The target, the cysteine protease avirulence protein AvrRpt2 from Burkholderia: MVDVRLNVPMVDQSGVKKTKSGSKALKNACWYAAACMVSYFHRPGPRLGIPALWRADQGLPSSRIPDLCAVEGLMVLNQPTSITPEWLAKVLTDFGPIWAAGKFLDRPDESDTEIGHVIVVTGIRQRIVHYNDPEGLPARTMLLSTLDTGRHQPDGLLVKAPDCY

The starting binder, a nanobody: EVQLVESGGGLVQPGGSLTLSCAASGFTFSSYFMAWYRQAPGKKRELVAGIFTDGEALYMDSVKGRFTISRDNAKNSVYLQMNSLRAEDTAVYYCATYIRNGLINGRVWGQGTLVTVSS

Co-folded model of the target and the binder:
């Protein structure tokens, strides 16, 4: 039986920048808040290069994912054809929480990004995925099939690189 | 093969200056963010400065105003001008990038160059 759960600090995307609630900039901040959650799990401290990537009038384009990895010490996971509970559990155990971009909203995505909404995968219990949503929603769950179908490919799953922090 | 080769480290007095250089090969240099990290004894590597492909630079707070990063895409080189050096700047300095292309998906480090600031 697969059961992994990580204690990941919550970061609300409304608090990432002093941005009014309900603005387009707020909806474009999920990737920023998610990167903070991943970094804070590994080490408390300042976000090094994320502010330089922030653009209030756009989300993070997929072409800038290498830049996010470079500045925040993240790496892109090679994604399997299908995510299994065992694969996800091994990633969480070996690397910690997962920055995951994809179709994870149950409403139209009003952001300007092709990679969709970004969440932080914090655990897996059998086929139930646990995650924090930067919209101020900790301890959420989804079916593994929802993560597997919705994830952005090929570069929508990031973890902290072992040789950084 | 991708290589990053640092040079220009050495011993310098507090308040002094050094210029670090990093020569890159084996990838399309102009397409990637380039960075300087440093590692003091007993500490993990930390990002010091970076420069995007469009020339926009970033710096850690403790080096803002003292260090300047620049790049020369024609020479496949990135530089770190370090002024007003302090004892706490003593570290091994590493050139780094994150490459994502059809052959490579990962961070690449140079071997490092030692900077010692001591009176």
């Amino acid at each position: 039986m697969v059961d992994v759960r990580l204690n990941v600090p919550m970061v609300d995307q409304s608090g990432v920048k002093k941005t009014k609630s309900g603005s387009k900039a707020l909806k474009n901040a999920c990737w920023y808040a998610a990167a903070c959650m991943v970094s804070y799990f590994h080490r408390p401290g300042p976000r090094l290069g994320i502010p330089a990537l922030w653009r209030a009038d756009q989300g993070l384009p997929s072409s800038r994912i290498p830049d996010l990895c470079a500045v925040e010490g993240l790496m892109v996971l090679n994604q399997p054809t299908s995510i299994t509970p065992e694969w996800l559990a091994k990633v969480l155990t070996d690397f910690g929480p997962i920055w995951a971009a994809g179709k994870f909203l149950d409403r139209p995505d009003e952001s300007d990004t092709e990679i969709g909404h970004v969440i932080v995968v914090t655990g897996i219990r059998q086929r139930i995925v646990h995650y924090n949503d930067p919209e101020g929603l900790p301890a959420r769950t989804m079916l593994l099939s929802t993560l597997d179908t919705g994830r952005h490919q090929p570069d929508g799953l990031l973890v902290k690189a072992p040789d950084c922090y | 093969e991708v290589q990053l080769v640092e040079s220009g480290g050495g011993l310098v007095q507090p308040g002094g200056s050094l210029t670090l250089s990093c020569a890159a090969s084996g990838f399309t240099f102009s397409s990637y963010f380039m960075a300087w990290y440093r590692q003091a004894p007993g500490k993990k590597r930390e990002l010091v400065a970076g420069i995007f492909t469009d020339g926009e630079a970033l710096y850690m707070d403790s080096v803002k105003g003292r260090f300047t990063i620049s790049r020369d895409n024609a020479k496949n080189s990135v530089y770190l001008q370090m002024n007003s050096l302090r004892a706490e700047d003593t570290a091994v300095y590493y050139c780094a990038t994150y490459i994502r292309n059809g052959l490579i998906n990962g961070r690449v480090w140079g071997q490092g160059t030692l900077v010692t600031v001591s009176s």

The site centers on a helical stretch of the target that includes Pro66, Asp67, Cys69, Ala70 and Val71, followed by a strand from Leu74 to Val76. The binder's CDR3 lies across both. CDR2 reaches another target helix at Ala52, Leu53 and Arg55, while the framework meets the target's tail, Asp163 to Tyr165. Numbering is sequential along each chain and follows no antibody scheme.

All structures and outcomes here are computational predictions, untested by experiment. Each step makes one mutation in the best binder so far, called the reference.

## Step 1: Position 100

What happens when CDR3 takes the charge-preserving mutation Arg100 to Lys?

Result: The modelled interface deteriorates, and the starting design remains the reference. Arg100 rests against the target's Pro66, Val76 and Asp155. With lysine, the binder cannot be placed reliably, so there are no new contacts to explain the decline.

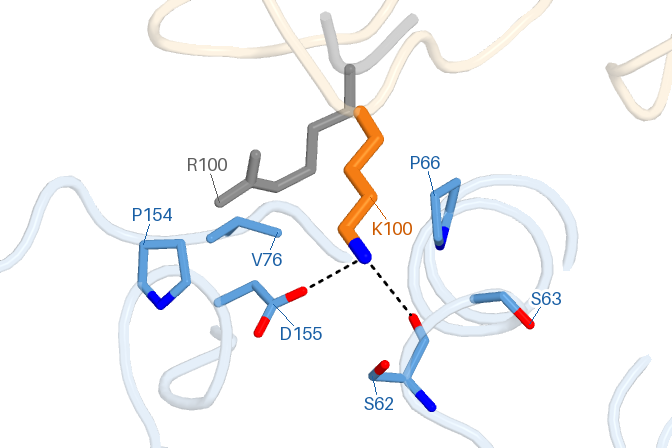
Arg100 to Lys near target Pro66, Val76 and Asp155, with the old side chain gray, the new one orange and target residues blue. The close-ups each come from a single predicted structure, whose polar contacts are dashed; a bond that most other predictions lack is treated as absent in the text.

## Step 2: Position 100

How does Arg100 to Leu, which removes the charge, compare?

Result: It is computed to be strongly favorable, and Leu100 enters the reference. Leucine touches the same target residues as arginine: Pro66, Val76 and Asp155. The first two are nonpolar, so a compact hydrophobic side chain probably suits them better than a long charged one, despite the nearby aspartate.

Elsewhere, the binder's Lys44 and Arg45 gain hydrogen bonds to the target backbone at Pro162 and Tyr165, respectively, while its Trp109 stops packing against Asp163.

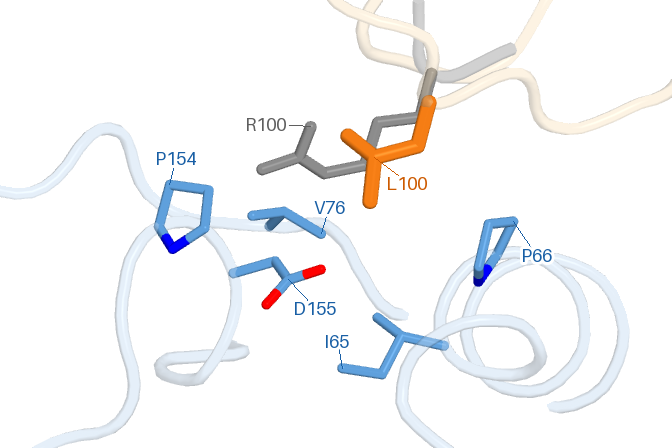
Arg100 to Leu, with target Ile65, Pro66, Val76 and Asp155.

## Step 3: Position 56

What does Glu56 to Met do in CDR2?

Result: The modelled interface deteriorates sharply, so Glu56 stays. Glutamate forms a salt bridge with the target's Arg55, whereas methionine lies against Ala52. The binder's Leu58 also picks up target Leu48, but these nonpolar contacts apparently cannot replace the charge pair.

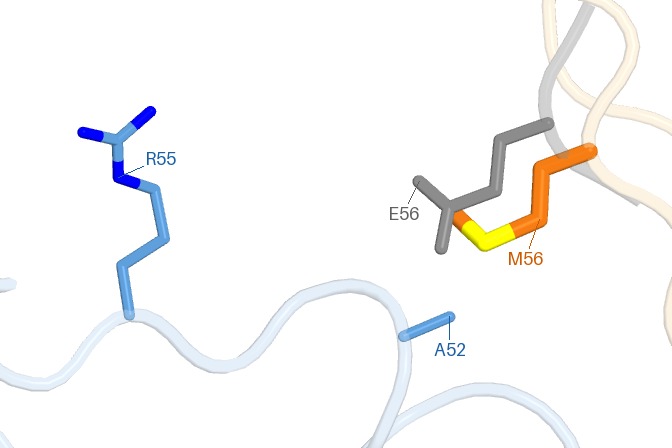
Glu56 to Met beside target Ala52 and Arg55.

## Step 4: Position 98

What follows from Tyr98 to Phe, which removes a hydroxyl from CDR3?

Result: This mutation is computed to be highly unfavorable and is dropped. Tyr98 spans the target's Pro66, Cys69, Ala70, Met75 and Val76, and hydrogen-bonds to the Val76 backbone. Phenylalanine cannot make that bond, which may matter in this reference, but the variant has no dependable predicted arrangement to confirm the cause.

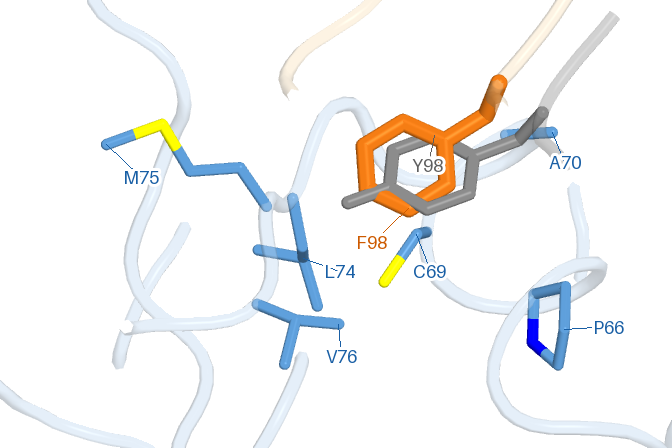
Tyr98 to Phe among target Pro66, Cys69, Ala70, Met75 and Val76.

## Step 5: Position 100

How does an aromatic ring fare here, with Leu100 to Tyr?

Result: The modelled interface deteriorates, and leucine is retained. Tyrosine keeps the contacts with target Pro66, Val76 and Asp155, while the binder's Lys44 loses its hydrogen bond to Pro162. The larger ring may shift the binder, though the local contacts do not explain the difference.

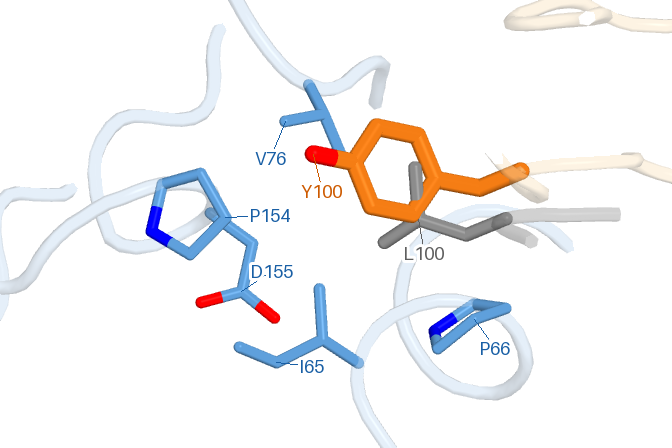
Leu100 to Tyr near target Pro66, Val76, Pro154 and Asp155.

## Step 6: Position 52

What if CDR2 gains a hydroxyl through Phe52 to Tyr?

Result: The change is computed to be strongly unfavorable, so Phe52 stays. Phenylalanine sits against the target's Ala52, Leu53, Asp67 and Val71. Tyrosine adds a hydrogen bond to the Gly49 backbone but gives up Ala52 and Val71, and the binder's Lys44 loses target Pro162 and Cys164. Accommodating the hydroxyl seems to cost more than its bond returns.

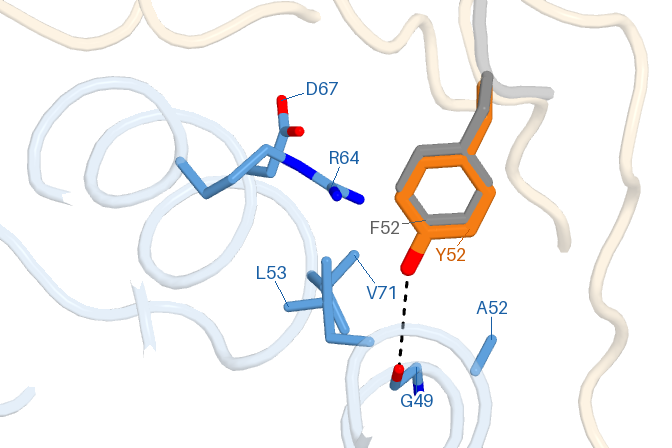
Phe52 to Tyr, with target Gly49, Ala52, Leu53, Asp67 and Val71.

## Step 7: Position 98

What comes of Tyr98 to Val, a small, branched replacement?

Result: The modelled interface deteriorates markedly, and the reference is unchanged. No trustworthy placement emerges for this variant. Valine is probably too short to bridge the target's helix and strand as tyrosine does.

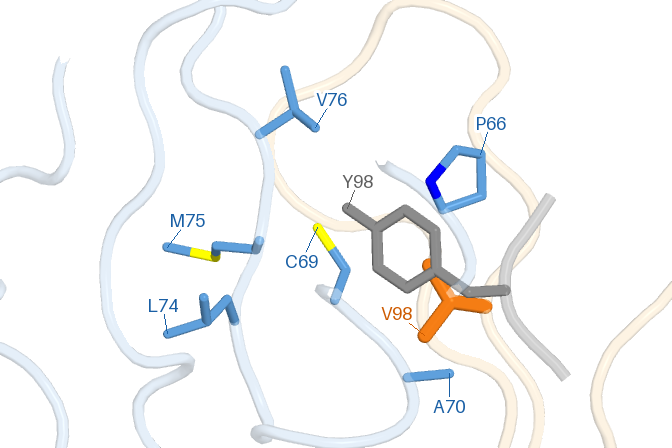
Tyr98 to Val near target Pro66, Cys69, Met75 and Val76.

## Step 8: Position 98

And what of a polar replacement, Tyr98 to Asn?

Result: Asparagine is computed to be highly unfavorable and is set aside. The binder's position is again too uncertain for contacts to be read. An amide can form hydrogen bonds, but it presumably lacks the reach and broad surface of the ring.

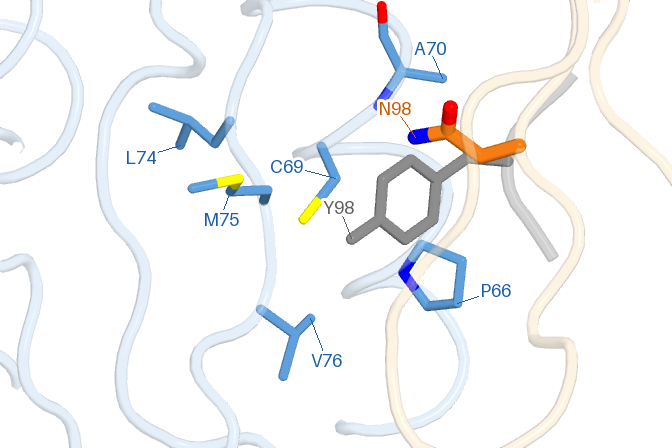
Tyr98 to Asn beside target Cys69, Ala70, Met75 and Val76.

## Step 9: Position 58

How does CDR2 respond to the added bulk of Leu58 to Trp?

Result: The modelled interface deteriorates greatly, so Leu58 remains. Leucine touches the target's Ala52. Tryptophan instead meets Leu48 and Gly49 and hydrogen-bonds to the Leu48 backbone. Meanwhile, the binder's Lys44 loses target Pro162 and Cys164, and its Trp109 also loses Cys164. This suggests that making room for the ring disturbs the framework's fit against the tail.

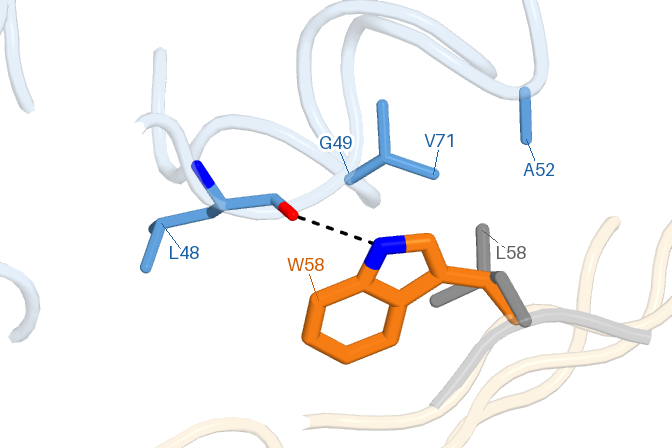
Leu58 to Trp, with target Leu48, Gly49, Ala52 and Val71.

## Step 10: Position 52

What is the effect of Phe52 to Asp, which exchanges a ring for an acid?

Result: It is computed to be very unfavorable and is not kept. Aspartate loses all of phenylalanine's packing and only grazes the target's Arg64. The binder's Phe33 and Leu58 gain contacts with target Asp67 and Val71, respectively, apparently too little to compensate. A short acid is a likely mismatch for a largely nonpolar patch that also holds Asp67.

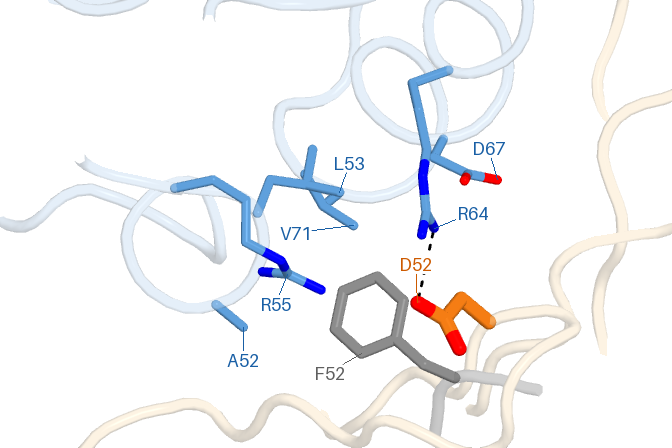
Phe52 to Asp near target Leu53, Arg64, Asp67 and Val71.

## Step 11: Position 107

What does Arg107 to Phe do near the end of CDR3?

Result: The modelled interface improves, and Phe107 joins Leu100 in the reference. Arginine hydrogen-bonds to the target backbone at Cys69 and Leu74 and touches Cys164. Phenylalanine gives up those bonds but nestles among Ala70, Gly73, Ala161 and Cys164, while the binder's Lys44 gains contact with Asp163. These small target residues plausibly offer a surface that a flat ring covers well.

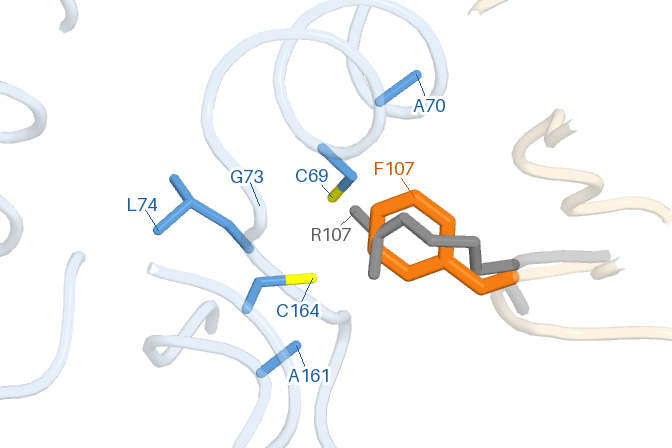
Arg107 to Phe among target Cys69, Ala70, Gly73, Leu74, Ala161 and Cys164.

## Step 12: Position 107

How does the aliphatic alternative, Phe107 to Leu, compare?

Result: Leucine is computed to be unfavorable, so Phe107 stays. Of the ring's target partners it keeps only Ala70, and the binder's Leu100 loses Asp155. Being hydrophobic seems insufficient here without the reach to meet Ala161 and Cys164.

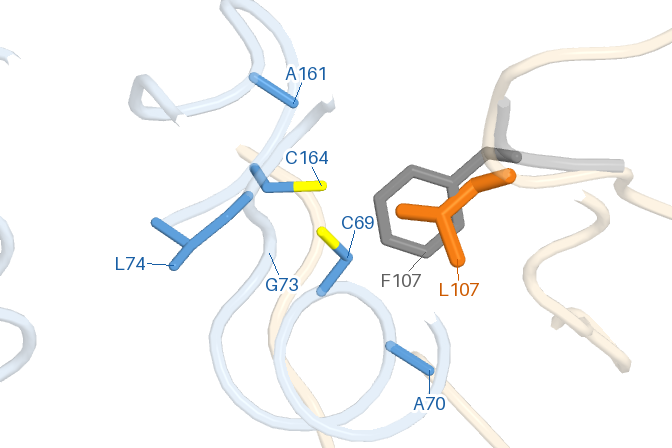
Phe107 to Leu, with target Ala70, Gly73, Ala161 and Cys164.

## Step 13: Position 98

What does Tyr98 to Phe do in the reference that carries Phe107?

Result: The modelled interface is essentially unchanged, and Tyr98 is retained. Phenylalanine lacks the hydrogen bond to target Val76 but covers the same residues as tyrosine, while the binder's Phe107 loses Ala161.

The same mutation is highly unfavorable in step 4, where the reference differs only in having Arg107. Packing by Phe107 may steady CDR3 enough to make the hydroxyl dispensable.

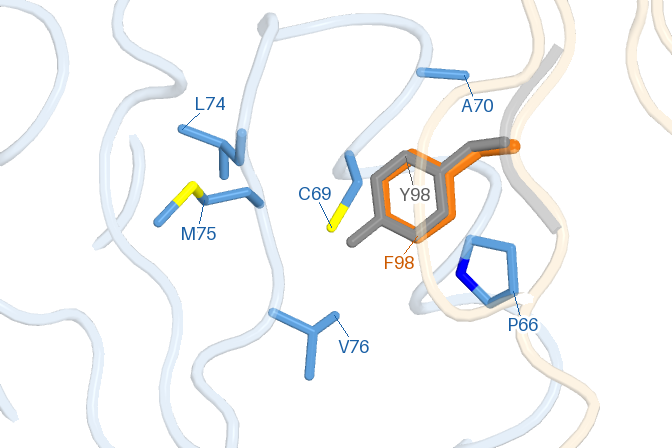
Tyr98 to Phe beside target Pro66, Cys69, Ala70, Met75 and Val76.

## Step 14: Position 98

What about a larger ring, with Tyr98 to Trp?

Result: The modelled interface deteriorates, and tyrosine stays. Tryptophan covers the same target residues but hydrogen-bonds to the backbone of Leu74 instead of Val76. The binder's Leu100 loses target Val76 and its Phe107 loses Ala161, suggesting that the larger ring displaces its neighbors.

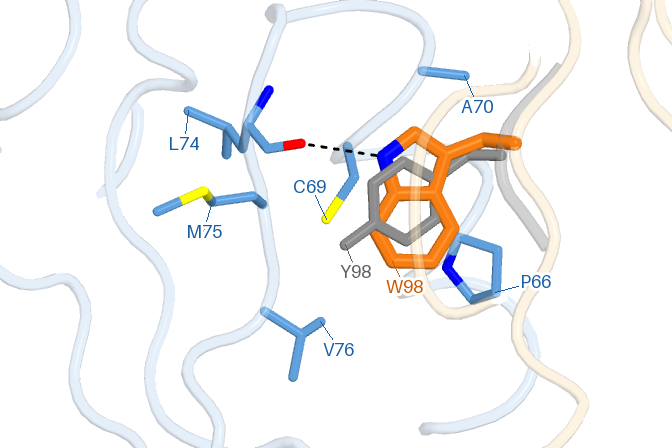
Tyr98 to Trp near target Pro66, Leu74, Met75 and Val76.

## Step 15: Position 33

How does CDR1 respond to Phe33 to Leu?

Result: The mutation is computed to be about neutral, and the reference keeps Phe33. Phenylalanine touches the target's Ala70 and Val71, whereas leucine touches Asp67 and Val71. The binder's Leu58 also gains target Ala52 and Val71, so the gains and losses may balance.

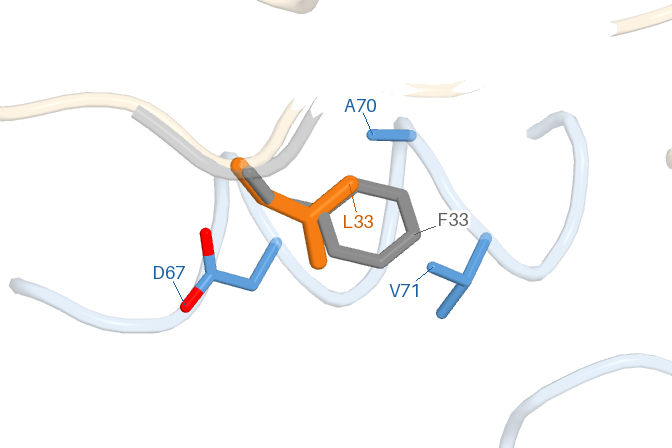
Phe33 to Leu, with target Asp67, Ala70 and Val71.

## What the target asks of a binder

The best design in the series carries Arg100 to Leu and Arg107 to Phe. Its interface is predicted with confidence and is computed to be far more favorable than that of the starting design.

Its sequence: EVQLVESGGGLVQPGGSLTLSCAASGFTFSSYFMAWYRQAPGKKRELVAGIFTDGEALYMDSVKGRFTISRDNAKNSVYLQMNSLRAEDTAVYYCATYILNGLINGFVWGQGTLVTVSS

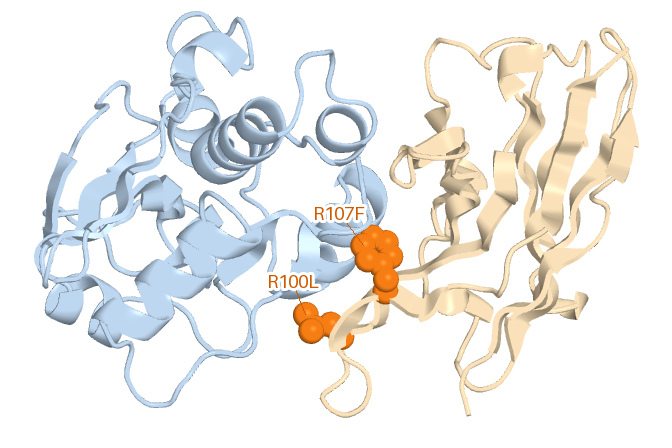
The whole final complex, with the target pale blue, the binder pale orange, and the mutated side chains Leu100 and Phe107 as orange spheres.

The predictions favor a CDR3 that lays well-sized hydrophobic side chains across the target's helix and strand. Binder position 98 needs a six-membered aromatic ring: tyrosine, or phenylalanine when Phe107 is present. Position 100 does best with leucine against target Pro66 and Val76, and position 107 with phenylalanine reaching from Ala70 to Cys164.

In CDR2, the predictions favor Phe52 on the patch around target Leu53, Glu56 paired with target Arg55, and leucine over tryptophan at position 58. Position 33 in CDR1 accepts phenylalanine or leucine. The framework's Tyr37, Lys44 and Arg45 supply hydrogen bonds to the target backbone, though no step varies them.

The changes to avoid, by these predictions, are small side chains at binder position 98, tryptophan at 58 or 98, polar groups at 52, positive charge at 100 and loss of the salt bridge at 56. A new hydrogen bond is not favored in any step where it comes at the expense of existing packing.